# Swapping residues in an antibody against a Caldicellulosiruptor regulatory domain protein

The target is a regulatory domain protein from Caldicellulosiruptor.

Target sequence: MKKIELLKQDMDKVIKEIFMIAIDILGGPKKLVEYKRLTWLASLMEAIFVIYLHNEENKSADEIAEFLGISSQTAKTILQSKPEYAQMKLENSESSEKTHIAGGIAKIAYKKWKEENEKGSMAV

Starting antibody Fv, with heavy (H:) and light (L:) chains each numbered sequentially: VH: QVQLQQPGAELVRPGASVKLSCKASGYNFDFHFMNWFKQRPDQGLEWIGRIFPFEGDAHYNQKFKDKAILTVDRSSSTAYMQLSSLTSEDSAVYYCTRNSDPINPFDPLDYWGQGTSVTVSS VL: DVVMTQTPLSLPVSLGDQASISCRSSQTLLDDDGINYLHWYLQKPGQSPKLLIYKASNRASGVPDRFSGSGSGTDFTLKISRVEAEDLGVYFCSQSFTETPTFGGGTKLEIK

All structures and binding effects here come from computed models of the complex, not from measurements.

## Step 1

This step combines H:F31W, H:E55D and L:D31S. H:F31 in CDR-H1 rests against target residues I25, I108 and K112 (target residues carry no prefix). H:E55 in CDR-H2 forms a salt bridge with K111, and L:D31 in CDR-L1 grazes K89 and N92.

Predicted affinity decreases relative to the parent sequence, the best design so far. The variant has no reliable placement. Tryptophan may fit the hydrophobic patch poorly, or the shorter aspartate may miss K111.

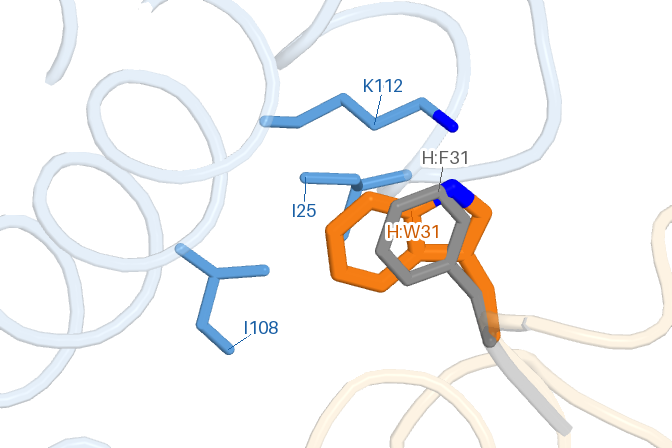
H:F31W overlaid on the parent's pose near I25, I108 and K112, with the old side chain gray, the new one orange and target residues blue. Each close-up shows one of several predicted models, with close polar atoms joined by dashes; the discussion ignores those that don't recur across predictions.

## Step 2

Next come H:D30T and H:S100N. H:D30 in CDR-H1 pairs with the charge of K112, while H:S100 in CDR-H3 brushes K31.

The thing to know about these swaps is that they weaken the predicted interaction. The binding geometry is uncertain, but neutral threonine cannot keep the salt bridge, a plausible cost.

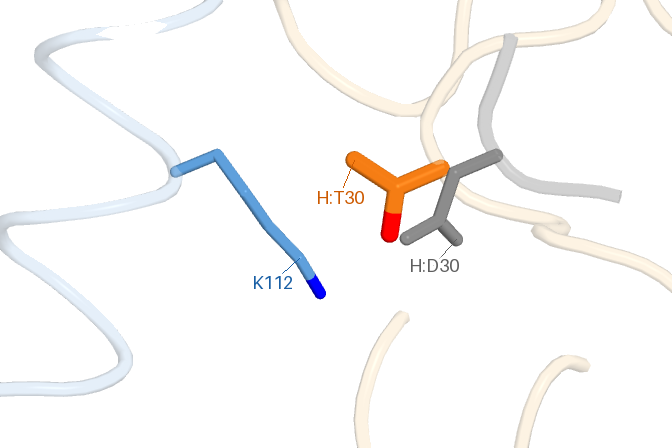
H:D30T beside target K112.

## Step 3

H:F31V shrinks the side chain facing I25, I108 and K112. H:R50G removes a CDR-H2 arginine with no consistent target contact.

Carrying both, the modelled complex appears less stable than the parent's and finds no dependable arrangement. Valine may cover the patch incompletely, and glycine may loosen the loop's base.

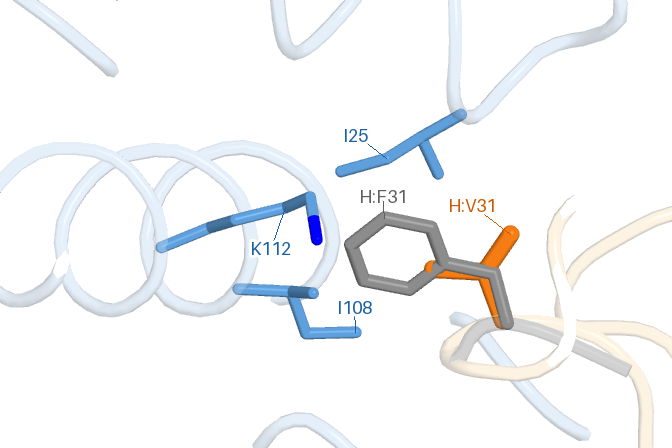
H:F31V with target I25, I108 and K112.

## Step 4

H:F33L, H:F52Y and H:P105G alter the residues surrounding target Y85, one in each heavy-chain CDR. H:F52 also touches I108, and H:P105 touches A86.

Here the swaps lower predicted binding, leaving the new contacts unresolved. Changing these neighbors together may disturb the seat for Y85, especially as glycine lacks proline's rigidity.

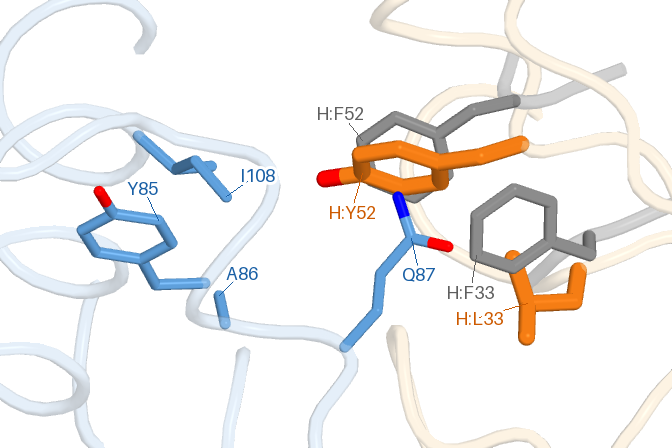
H:F52Y and H:F33L with target Y85, A86, Q87 and I108.

## Step 5

The swaps are H:F33Y, H:P102S and H:F106L. H:F33 meets Y85. In CDR-H3, H:P102 sits on I25, and H:F106 lies along the target loop at A86, Q87 and K89.

Predicted affinity is roughly maintained, and the parent sequence stays. H:Y33 hydrogen-bonds to Q87, H:S102 to the backbone of I25, and the H:S100 backbone to K31, while H:L106 has no lasting contact. Polar gains may offset lost packing.

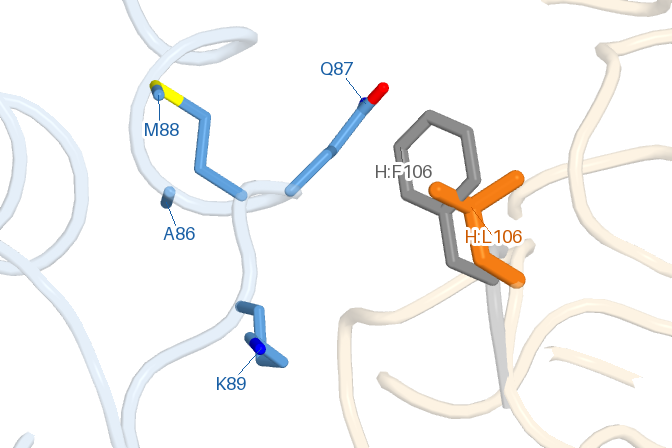
H:F106L beside target A86, Q87, M88 and K89.

## Step 6

H:I103F enlarges a CDR-H3 residue nestled against I25 and I105. L:Y37R replaces a CDR-L1 tyrosine that leans on K89.

These swaps turn out to weaken the modelled interaction, with no trustworthy pose. Phenylalanine may suit the site less well than isoleucine, and arginine could repel K89.

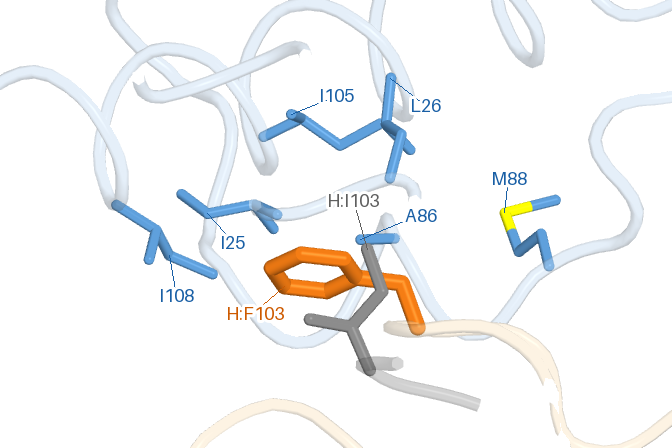
H:I103F among target I25, L26, A86, M88, I105 and I108.

## Step 7

H:F54W enlarges the CDR-H2 ring lying across I108, K111 and K112 on a target helix. H:N104L changes a CDR-H3 residue without a regular partner.

With both, the predicted complex appears less stable than the parent's. Its geometry is unclear, though tryptophan may be too broad for this spot.

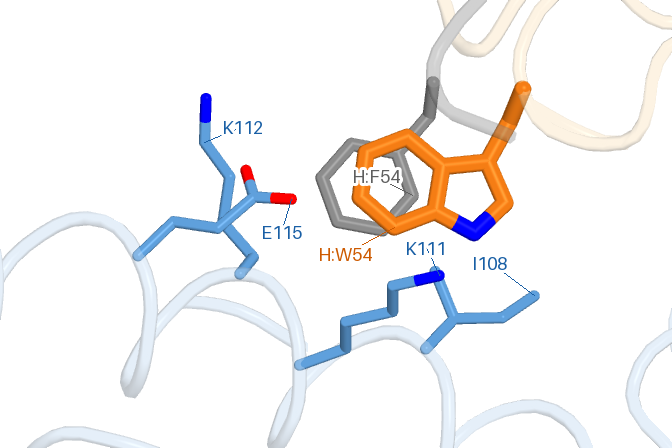
H:F54W with target I108, K111, K112 and E115.

## Step 8

H:F106L returns, now with L:D33N in CDR-L1. H:F106 covers A86, Q87 and K89, and L:D33 touches N92.

Here the pair raises predicted binding and gives the new parent sequence. H:L106 contacts only K89, and L:N33 grazes E91. Removing a negative charge near that glutamate may help, but the contacts alone do not explain the gain, and neither swap is tested by itself.

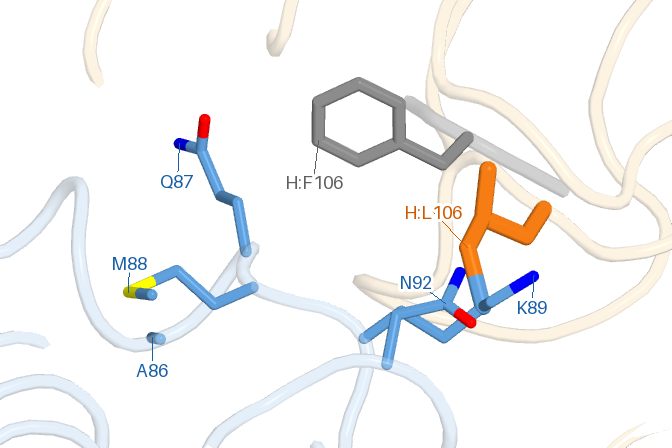
H:F106L with target A86, Q87, M88, K89 and N92.

## Step 9

H:I103D puts a charge where isoleucine meets I25 and I105, and H:L106Y restores a ring where leucine meets K89.

Predicted affinity decreases sharply against the new parent, and no convincing pose emerges. Burying a carboxylate among hydrophobic side chains is usually costly, making H:I103D the likelier cause.

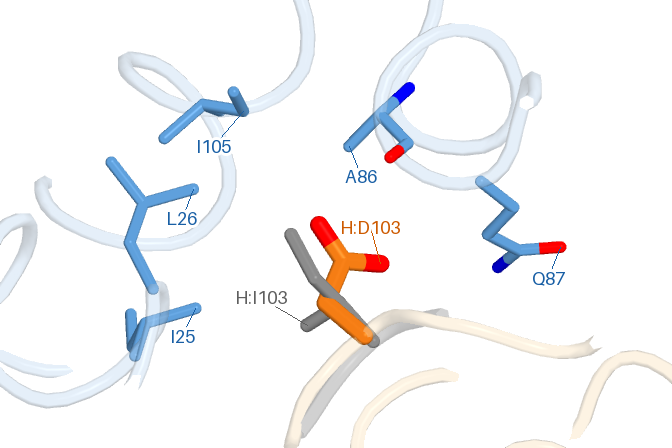
H:I103D overlaid on the parent's pose near target I25, L26, A86, Q87 and I105.

## Step 10

H:F54Y adds a hydroxyl to the ring on I108, K111 and K112. H:E55Q neutralizes the salt-bridge partner of K111.

The thing to know about this pair is that it greatly weakens the predicted interaction. The model cannot place the variant with confidence. Losing the charge pair is a plausible reason, consistent with step 1, though the two swaps cannot be separated.

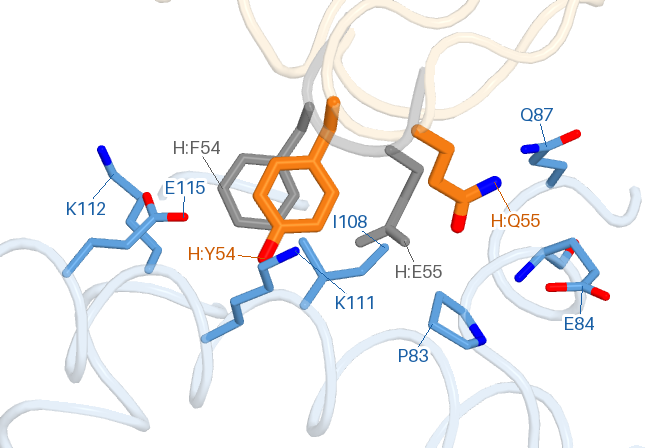
H:F54Y and H:E55Q with target P83, E84, Q87, I108, K111, K112 and E115.

## Step 11

H:F54L removes the ring from I108, K111 and K112, while H:L106I moves the branch point of the side chain touching K89.

Carrying these swaps, the modelled complex appears far less stable than the parent's, with no settled orientation. Leucine may lack the flat face needed to lie along the lysine side chains.

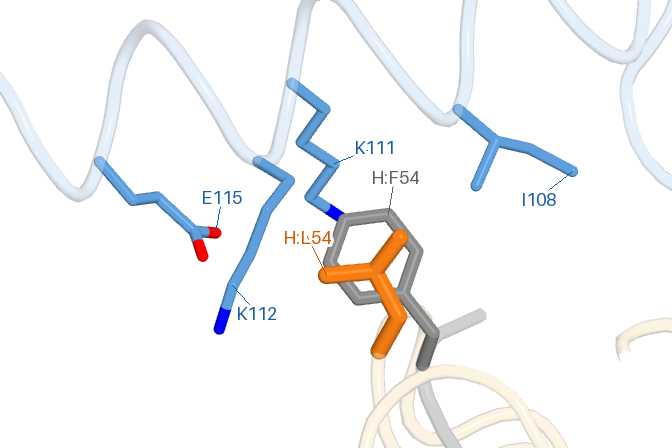
H:F54L with target I108, K111, K112 and E115.

## Step 12

This step joins H:F33Y, H:P102H and H:P105N. In the current parent, H:F33 rests on Q87, H:P102 on I25 and G27, and H:P105 just reaches Q87.

Here the swaps lower predicted binding. Yet H:Y33 hydrogen-bonds to Q87, H:H102 keeps its packing and bonds to the backbones of D24 and I25, and H:N105 still skims Q87. These contacts do not explain the loss. Removing two prolines may leave CDR-H3 too flexible.

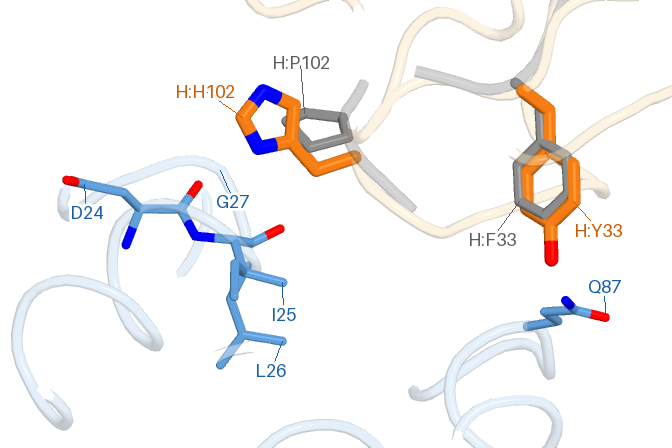
H:P102H and H:F33Y with target D24, I25, L26, G27 and Q87.

## Step 13

H:F31P and H:F33L remove two CDR-H1 rings, the first from I25, I108 and K112, the second from Q87.

Predicted affinity falls steeply from the parent's, and the contacts cannot be assigned. Proline offers little of phenylalanine's surface and may bend the loop, so H:F31P is the stronger suspect.

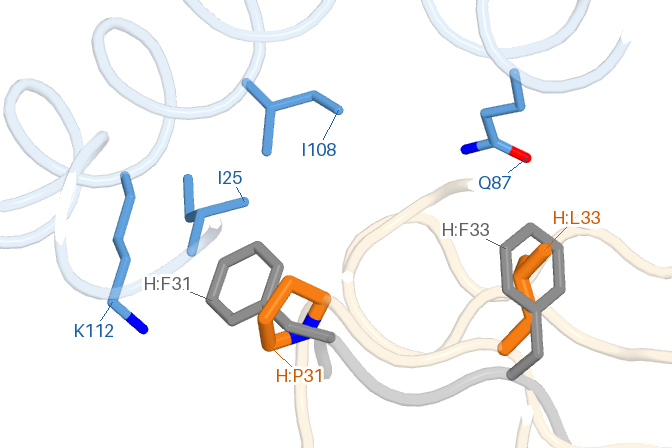
H:F31P and H:F33L with target I25, Q87, I108 and K112.

## Step 14

H:A58T changes a CDR-H2 residue with no persistent target contact. H:D101S replaces a CDR-H3 aspartate that touches K31 and Y35 and forms a salt bridge with K31.

These swaps strengthen the predicted interaction, and both enter the parent sequence. H:T58 still has no steady partner, and H:S101 only brushes Y35 and R37. H:L106 moves from K89 to M88, which L:E99 now also touches. Perhaps the salt bridge barely repaid the cost of stripping water from its charges, or the methionine packing compensates.

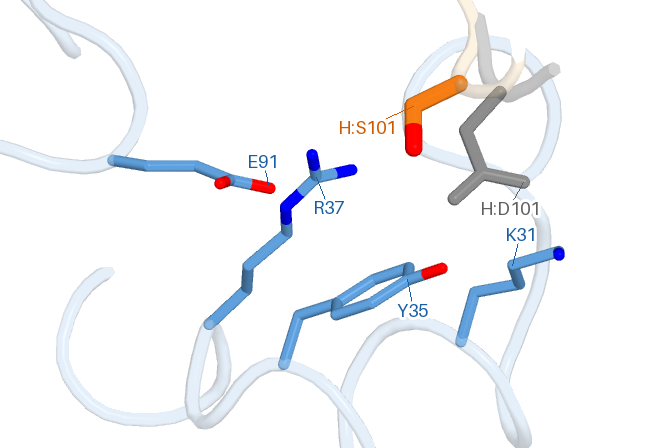
H:D101S with target K31, Y35, R37 and E91.

## Step 15

H:F31I offers a branched side chain in place of the ring on I25, I108 and K112. H:G56S replaces a CDR-H2 glycine that has no stable contact.

Carrying them, the predicted complex appears much less stable than the parent's and lacks a credible pose. Hydrophobicity alone may not suffice at H:31, and serine may strain a turn that glycine allows.

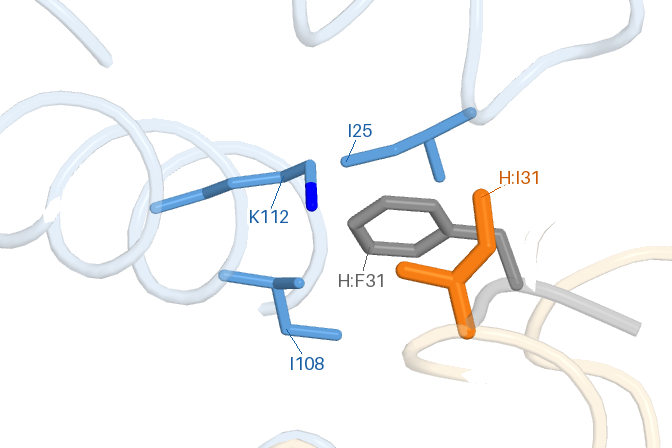
H:F31I with target I25, I108 and K112.

## Step 16

H:F31I recurs at the same patch, with H:P102L and H:D107H in CDR-H3. H:P102 lightly touches I25, L26, G27 and L90, and H:D107 sits near the like-charged E91.

Here the swaps markedly lower predicted binding, and the pose is again uncertain. Any relief of repulsion may be outweighed by losing the H:F31 ring, as in every other variant lacking it.

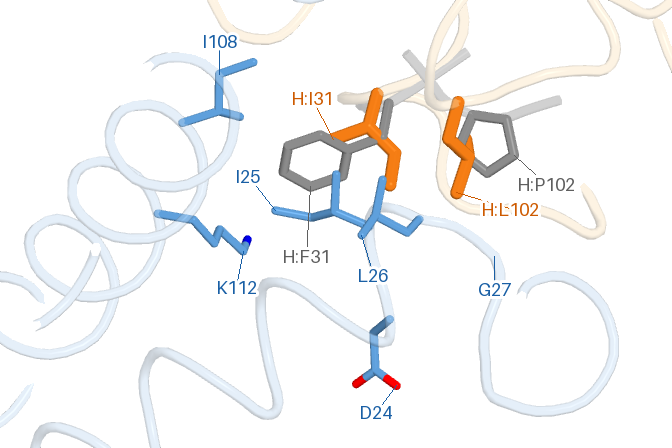
H:P102L and H:F31I overlaid on the parent's pose near target D24, I25, L26, G27, I108 and K112.

## Step 17

The swaps are H:F33L, H:F54Y and H:S101A. H:F33 contacts Q87, H:F54 spans I108, K111 and K112, and H:S101 grazes Y35 and R37.

Predicted affinity increases over the parent's, and all three are kept. The pose shifts. H:L33 meets A86, H:A101 meets Y35, and H:Y54 keeps the ring's packing while hydrogen-bonding to E115 and the K112 backbone. H:R50 bonds to the A86 backbone and H:F52 regains Y85 and I108, while the M88 contacts of H:L106 and L:E99 disappear.

The tyrosine's new bonds may contribute, as may the easing of charge repulsion between framework H:R74 and K112. H:F33L and H:F54Y both appeared in poorer variants, so their effects probably depend on the accompanying swaps.

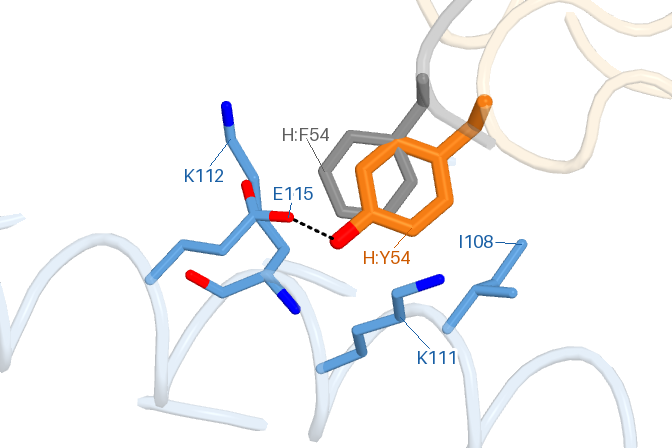
H:F54Y with target I108, K111, K112 and E115.

## The resulting design

The best design carries H:F33L, H:F54Y, H:A58T, H:D101A, H:F106L and L:D33N. It is predicted to bind far better than the start, with moderate confidence in the modelled interface.

Final sequence: VH: QVQLQQPGAELVRPGASVKLSCKASGYNFDFHLMNWFKQRPDQGLEWIGRIFPYEGDTHYNQKFKDKAILTVDRSSSTAYMQLSSLTSEDSAVYYCTRNSAPINPLDPLDYWGQGTSVTVSS VL: DVVMTQTPLSLPVSLGDQASISCRSSQTLLDDNGINYLHWYLQKPGQSPKLLIYKASNRASGVPDRFSGSGSGTDFTLKISRVEAEDLGVYFCSQSFTETPTFGGGTKLEIK

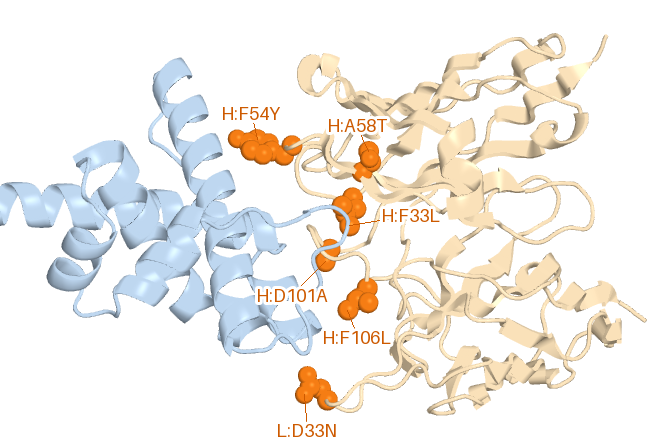
The whole final complex, with the target pale blue, the binder pale orange and side chains changed from the start as orange spheres.

## What this target wants

The predictions favor hydrophobic cover for the target's I25 and I108, supplied by H:F31, H:F52, H:I103 and a phenylalanine or tyrosine at H:54. Around that core, they favor complementary charges: H:D30 for K112, H:E55 for K111 and H:R74 for E115, which also bonds to H:Y54.

Near Y35, the better models have a small, neutral residue at H:101. Along the Y85 to N92 loop, they combine leucines at H:33 and H:106 with polar partners such as H:R50, H:N104 and L:N33.

Because every step combines swaps, these preferences are inferences. The predictions argue against replacing H:F31, putting charge or bulk at H:103, using leucine or tryptophan at H:54, shortening or neutralizing the acids facing K111 and K112, and removing both H:P102 and H:P105, even in exchange for extra hydrogen bonds.